The site on this oxidoreductase posed a problem of mixed chemistry: a largely helical surface rich in leucine, alanine and glycine had to be covered while the polar and charged groups among them were accommodated. The starting binder, a 93-residue helical minibinder, met it with helices 1, 3 and 4. All structures were computed, and every statement about binding rests on a prediction of interface quality rather than a measurement.

Target sequence: MSRNLTRRTFITAGLTTAASASGLGAAVYFADRYGLIPPDHAGILGIGETLTYATQRLLTSGHSLAREFKRSDISKIAPVNGPHPIDEKYRAFLADGFKDWRLSIEGLVARPVSFSLEELKRLPAESHILLHACEEGWSYIAEWTGVRLATVLGLVETRPESRYVVFEPFANPNQSGRVVRVLWDSIDMADAFHPQTLLAYGMNGEDLPLDHGAPVRLRLGRHLGYKNTKYLSRIVLTDRRDYYRKGRGTWYGGI

Starting binder: GMKKEFKKIYSLMKEYAKVSKLKKEYDKLLKSMKKVIDNYDKDPKKSIKAFLVLMKKFFKLTKKEGEEKGNGSVLYQIKNLNKFIDMIIEALN

Structure prediction before any mutation:
Amino acid sequence: MSRNLTRRTFITAGLTTAASASGLGAAVYFADRYGLIPPDHAGILGIGETLTYATQRLLTSGHSLAREFKRSDISKIAPVNGPHPIDEKYRAFLADGFKDWRLSIEGLVARPVSFSLEELKRLPAESHILLHACEEGWSYIAEWTGVRLATVLGLVETRPESRYVVFEPFANPNQSGRVVRVLWDSIDMADAFHPQTLLAYGMNGEDLPLDHGAPVRLRLGRHLGYKNTKYLSRIVLTDRRDYYRKGRGTWYGGI
Amino acid sequence: GMKKEFKKIYSLMKEYAKVSKLKKEYDKLLKSMKKVIDNYDKDPKKSIKAFLVLMKKFFKLTKKEGEEKGNGSVLYQIKNLNKFIDMIIEALN
Repeated sequence: MSRNLTRRTFITAGLTTAASASGLGAAVYFADRYGLIPPDHAGILGIGETLTYATQRLLTSGHSLAREFKRSDISKIAPVNGPHPIDEKYRAFLADGFKDWRLSIEGLVARPVSFSLEELKRLPAESHILLHACEEGWSYIAEWTGVRLATVLGLVETRPESRYVVFEPFANPNQSGRVVRVLWDSIDMADAFHPQTLLAYGMNGEDLPLDHGAPVRLRLGRHLGYKNTKYLSRIVLTDRRDYYRKGRGTWYGGI
Repeated sequence: GMKKEFKKIYSLMKEYAKVSKLKKEYDKLLKSMKKVIDNYDKDPKKSIKAFLVLMKKFFKLTKKEGEEKGNGSVLYQIKNLNKFIDMIIEALN
């Protein structure tokens, strides 16, 4: 089934050992510890690539836009990956049209808040027609409507120590007594303030469908689908990559 | 290698400077950075140190802009990036 697909393999082992052996190793360890390396990366970049990444993230908010498409490009089919939450709390929200659902935003913020869906919809809305690319090899184009994450982060007044934004979905209890992790991830502050980053409550002119992450999901123009957390319940600003679930999402992916 | 990455950084910085109120100040640093890149192969170690120092000078101006806009996230990123740069310079000594 490997159809001549070349996979980039990320090497995670050995970096910590190399870091303990030299001054350049200490610098790489510092870069990983303090978020100069991408949060979804295995922590293996050269010194030059690290400088480039950190500089790019610092300087290019708004410069590096993902391609946007026309309405005529919207795909007829938008495949779905993974089940929706089945826990009692989520089902209750779903049954009530998310009337009592709230999104909490907390952590390294001056003004933690809790937004209802109605309150989010009253904030300035934006729409972007973007490619959704799944790491499993399928893709589709859809129009996403929501509030810019940067607008919300401005309202809560993120603290200067913030380095990561963690997106927590509703949990899925396992079907056989094992904990089944819902797909979740985090992004750095550069992606959080990027103009195409949305808290999306709409898809293709309609409310966000159940299987696409109702009532609200993250949409990132520059990342594969695994970073675009569905079924949001809580957003946490943090200064540590390893604060929550070892600082890594469900998938070990590309940049 | 390092020369290739410096060319990328130079390009990013050049684009950033185009729309800044501090364009004149940035352009002086960019001229020096280009010269370091152009002479890289004559002495790579010296060139790396020189380019890193110029990067810190560039970020000093960026810090000033971040302070004017109250952008604490930018200020924090500059702090950590400068410390990383200092660790590299020290390791090359």

Each variant was compared with the parent, the best design up to that point. Mutations always refer to the binder.

## Variant 1

M2L+E15I, both in helix 1, left the modelled interface about as good as before. M2 had rested against target G48, whereas L2 only grazed target L15 and G48. Binder position 15, previously without a steady partner, now met target A133 and L224, but binder F58 lost target L59. These gains and losses may have cancelled, and the parent was kept.

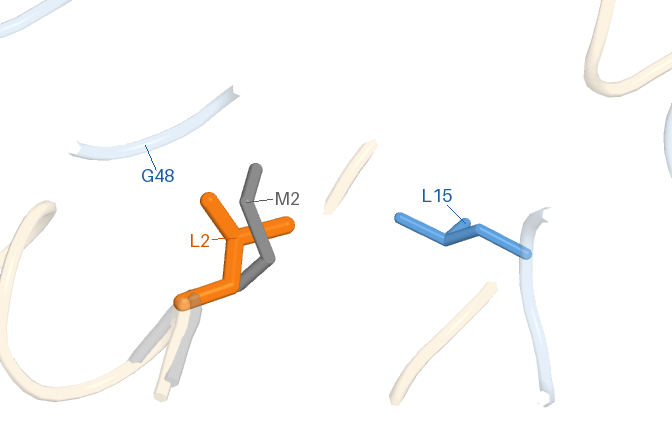
M2L near target L15 and G48, with the old binder laid onto the new pose; in close-ups the old side chain is gray, the new one orange and target residues blue. Here and below, any dashes link polar atoms that lie close in one sampled model; only those that persist from model to model count as bonds in the text.

## Variant 2

With G72M+I78T in helix 4, the modelled interface improved. G72 had made no steady contact, while M72 reached target A150 and F193, a nonpolar patch suited to its flexible side chain. T78 retained the contact of I78 with target L58. Binder M13, Y16 and V19 gained target T55, G62 and H63, respectively, although binder F58 lost target L59. The added coverage plausibly helped, but neither mutation was tested alone. This variant became the parent.

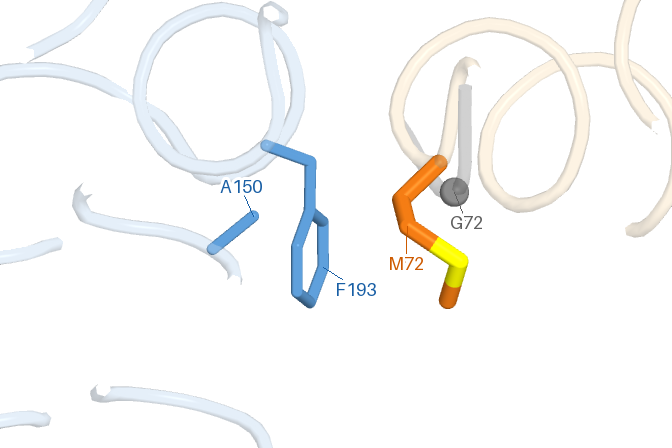
G72M with target A150 and F193, the old binder laid onto the new pose.

## Variant 3

S73T+I88Y, also in helix 4, was expected to reduce affinity greatly. S73 had hydrogen-bonded to the backbone of target A190 and F193 and lain against target H194; T73 held no steady contact. Y88 kept target I47 but lost target L51. The pose shifted, separating binder N71, M72 and Y76 from target P195, F193 and M189. Either threonine's extra methyl or tyrosine's bulk could have disturbed the fit. Both were discarded.

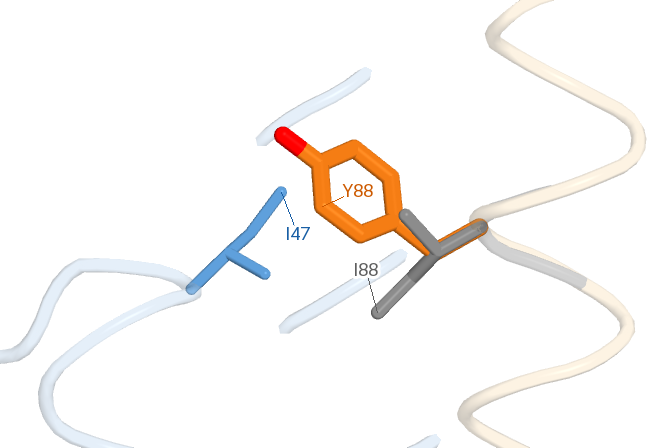
I88Y with target I47, the old binder laid onto the new pose.

## Variant 4

E5Q+F51M produced no appreciable change in the modelled interface. In helix 1, Q5 preserved the contacts of E5 with target G48 and E49 and its hydrogen bond to target T52, while removing a negative charge close to target E49. Binder position 51, in helix 3, had no steady target contact with either side chain. Relieving the apparent repulsion brought no net benefit, and the parent stood.

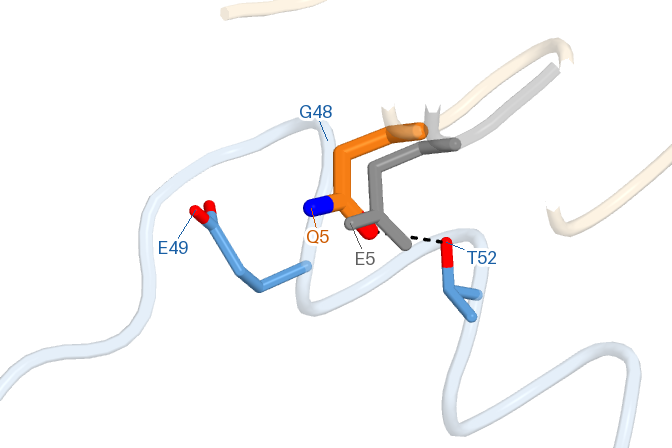
E5Q with target G48, E49 and T52.

## Variant 5

The modelled interface deteriorated with A91G. Near the end of helix 4, A91 had sat against target G23 and L24. The binder adopted a different pose, in which G91 merely brushed target R67. Glycine lacks alanine's methyl and favors helices less, so the mutation may have loosened this end of the interface. It was not retained.

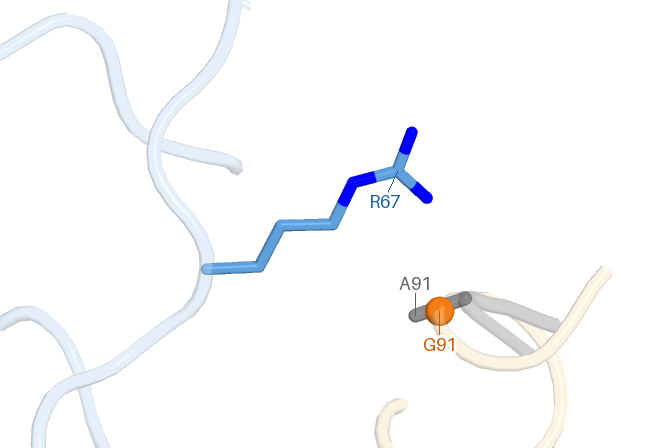
A91G with target R67, the old binder laid onto the new pose.

## Variant 6

L52M+I88V was expected to leave affinity roughly unchanged. M52 in helix 3 took over the contact of L52 with target L51. The shorter V88 still touched target I47 but no longer reached target L51. Both positions apparently tolerated modest aliphatic changes, which suggested that losing the position 88 contact with target L51 did not by itself explain variant 3. The parent was unchanged.

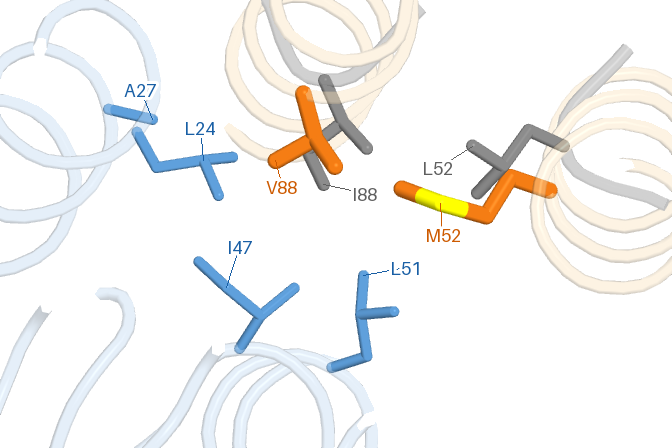
I88V and L52M with target L24, A27, I47 and L51.

## Variant 7

Y26K, in helix 2, was expected to enhance affinity. Y26 had no steady target contact, and K26 only skimmed target H63. Meanwhile, binder Y16 exchanged a contact with target G62 for a hydrogen bond to target T60. The benefit may therefore have been indirect, since the lysine's own contact explained little. Y26K was carried forward in the new parent.

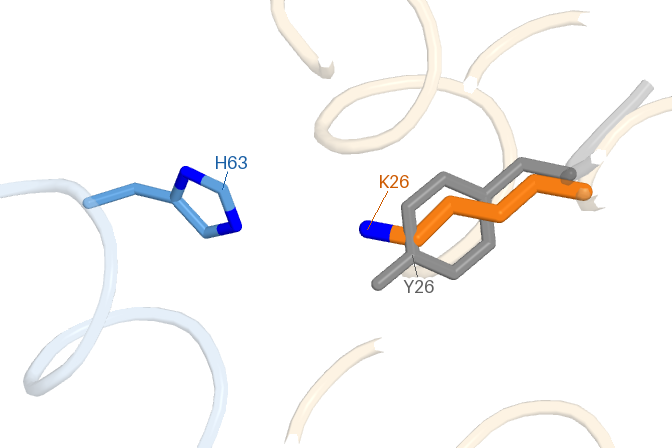
Y26K with target H63.

## Variant 8

When E5Q was introduced alone, the modelled interface deteriorated. As in variant 4, glutamine kept the contacts with target G48 and E49 and the hydrogen bond to target T52, so the contacts did not explain the decline. The earlier neutral result had involved both F51M and a different parent. E5 was retained.

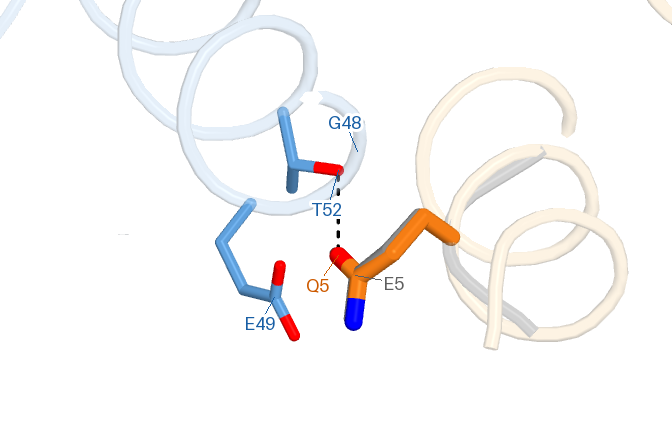
E5Q beside target G48, E49 and T52.

## Variant 9

M2Y+Q77D caused the modelled interface to deteriorate sharply. Q77, in helix 4, had lain against target R57, L58 and A190 and hydrogen-bonded to target S61 and the L58 backbone. The shorter, charged D77 lost those bonds and made only glancing contacts. Y2 kept target I47 but lost target G48, and binder M13, M55 and T62 also lost partners. The missing glutamine bonds were a likely cause, though M2Y may have contributed. The variant was dropped.

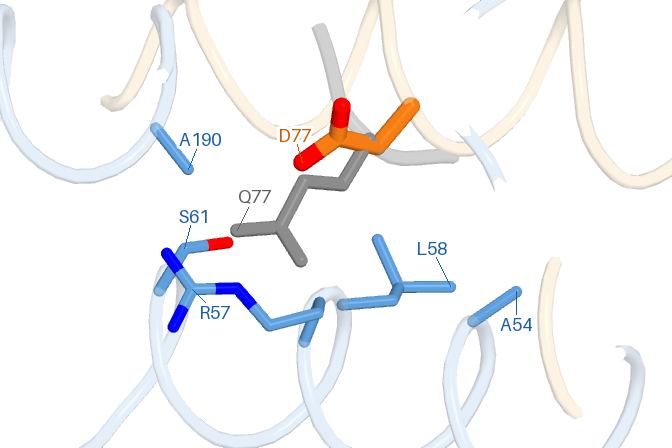
Q77D with target A54, R57, L58, S61 and A190.

## Variant 10

A large reduction in affinity was predicted for E65D+Q77T. In helix 3, D65 gave up the marginal contact of E65 with target H63. T77 touched only target L58, without the glutamine's hydrogen bonds, and binder G70 lost its backbone hydrogen bond to target R148. Together with variant 9, this suggested that position 77 needed glutamine's reach and amide group, although neither replacement was isolated. The parent was kept.

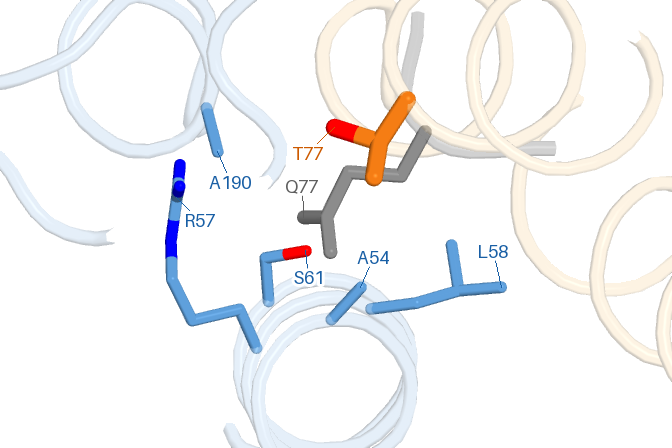
Q77T with target A54, R57, L58, S61 and A190.

## Variant 11

E5K made the modelled interface deteriorate severely. Lysine might have paired with target E49, but the binder took a different pose, with K5 hydrogen-bonded to target S61 instead of T52. Neither neutralizing nor reversing the charge had helped, so the nearby like charge was evidently a poor guide to this position. E5 again stayed.

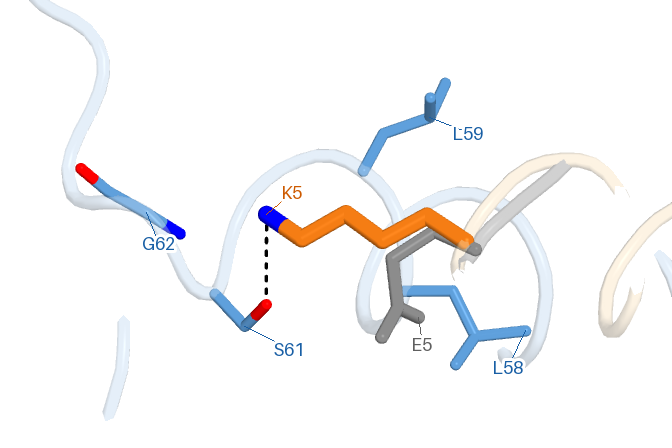
E5K with target L58, L59, S61 and G62, the old binder laid onto the new pose.

## Variant 12

I9M+F84L was expected to reduce affinity. In helix 4, F84 had occupied a largely nonpolar pocket formed by target A27, F30, A31, L36, I47, T50 and L51. The smaller L84 no longer reached target I47 or T50. M9 in helix 1 added target T55 to its contacts, but binder M13 lost that partner, and binder L52 and M55 lost target L51. An underfilled pocket was a plausible explanation, though I9M could have shared responsibility. Neither was adopted.

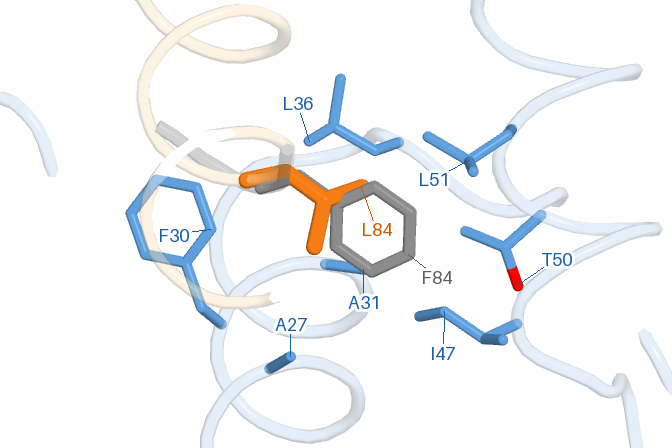
F84L with target A27, F30, A31, L36, I47, T50 and L51.

## Variant 13

With N80A+F84H, both in helix 4, the modelled interface deteriorated greatly. A80 lost the hydrogen bond from N80 to the target Y34 backbone and touched target F30 instead. H84 left the pocket and only grazed target V28 as the pose shifted. A smaller, more polar ring probably suited the pocket poorly, but its effect could not be separated from the lost hydrogen bond. The parent remained.

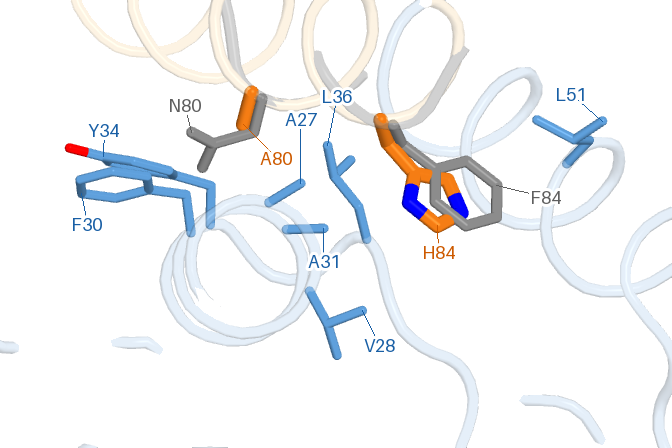
F84H and N80A with target A27, V28, F30, A31, Y34, L36 and L51, the old binder laid onto the new pose.

## Variant 14

F59H+A91E was expected to reduce affinity substantially. H59 in helix 3 still met target T55 and L58, and E91 still met target G23 and L24, but both placed polar groups against mostly nonpolar surface, probably at a cost in desolvation. Binder Y16 and N80 also lost their hydrogen bonds to target T60 and Y34, and binder T78 lost target L58. The variant was not kept.

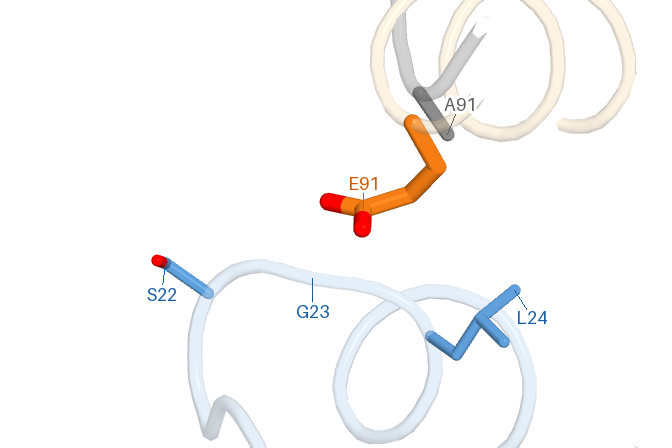
A91E with target S22, G23 and L24.

## What the predictions favored

The best design was variant 7, carrying Y26K+G72M+I78T. Its modelled interface was confidently predicted and greatly improved over the start.

Final binder: GMKKEFKKIYSLMKEYAKVSKLKKEKDKLLKSMKKVIDNYDKDPKKSIKAFLVLMKKFFKLTKKEGEEKGNMSVLYQTKNLNKFIDMIIEALN

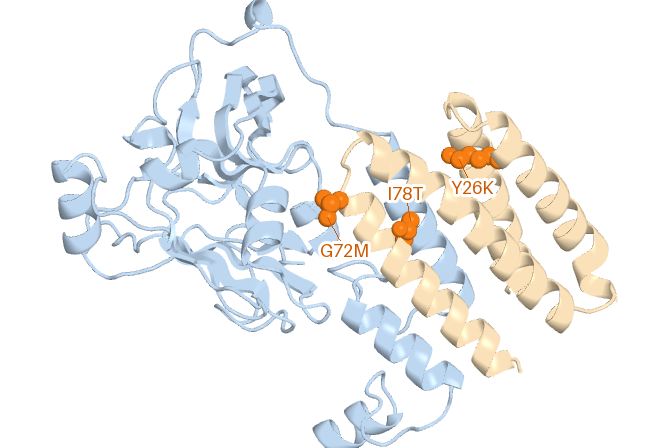
The final complex, with the target pale blue, the binder pale orange and side chains that differ from the start as orange spheres.

The predictions favored a nonpolar core: a large hydrophobic ring at binder position 84 in the pocket between target F30 and L51, phenylalanine at 59 against target T55 and L58, aliphatic residues at 52 and 88, and alanine at 91. The preferred design extended this surface with binder M72 against target A150 and F193, alongside T78 and the peripheral K26.

Around that core, they favored polar side chains of the appropriate length: binder E5 bonding to target T52, Y16 to target T60, S73 to the target A190 backbone, Q77 to target S61 and the L58 backbone, and N80 to the target Y34 backbone. Single mutations argued against glutamine or lysine at binder position 5 and glycine at 91. Paired mutations argued, less directly, against shortening Q77, shrinking F84, adding bulk at 73 or 88, and placing polar groups at 59, 84 or 91.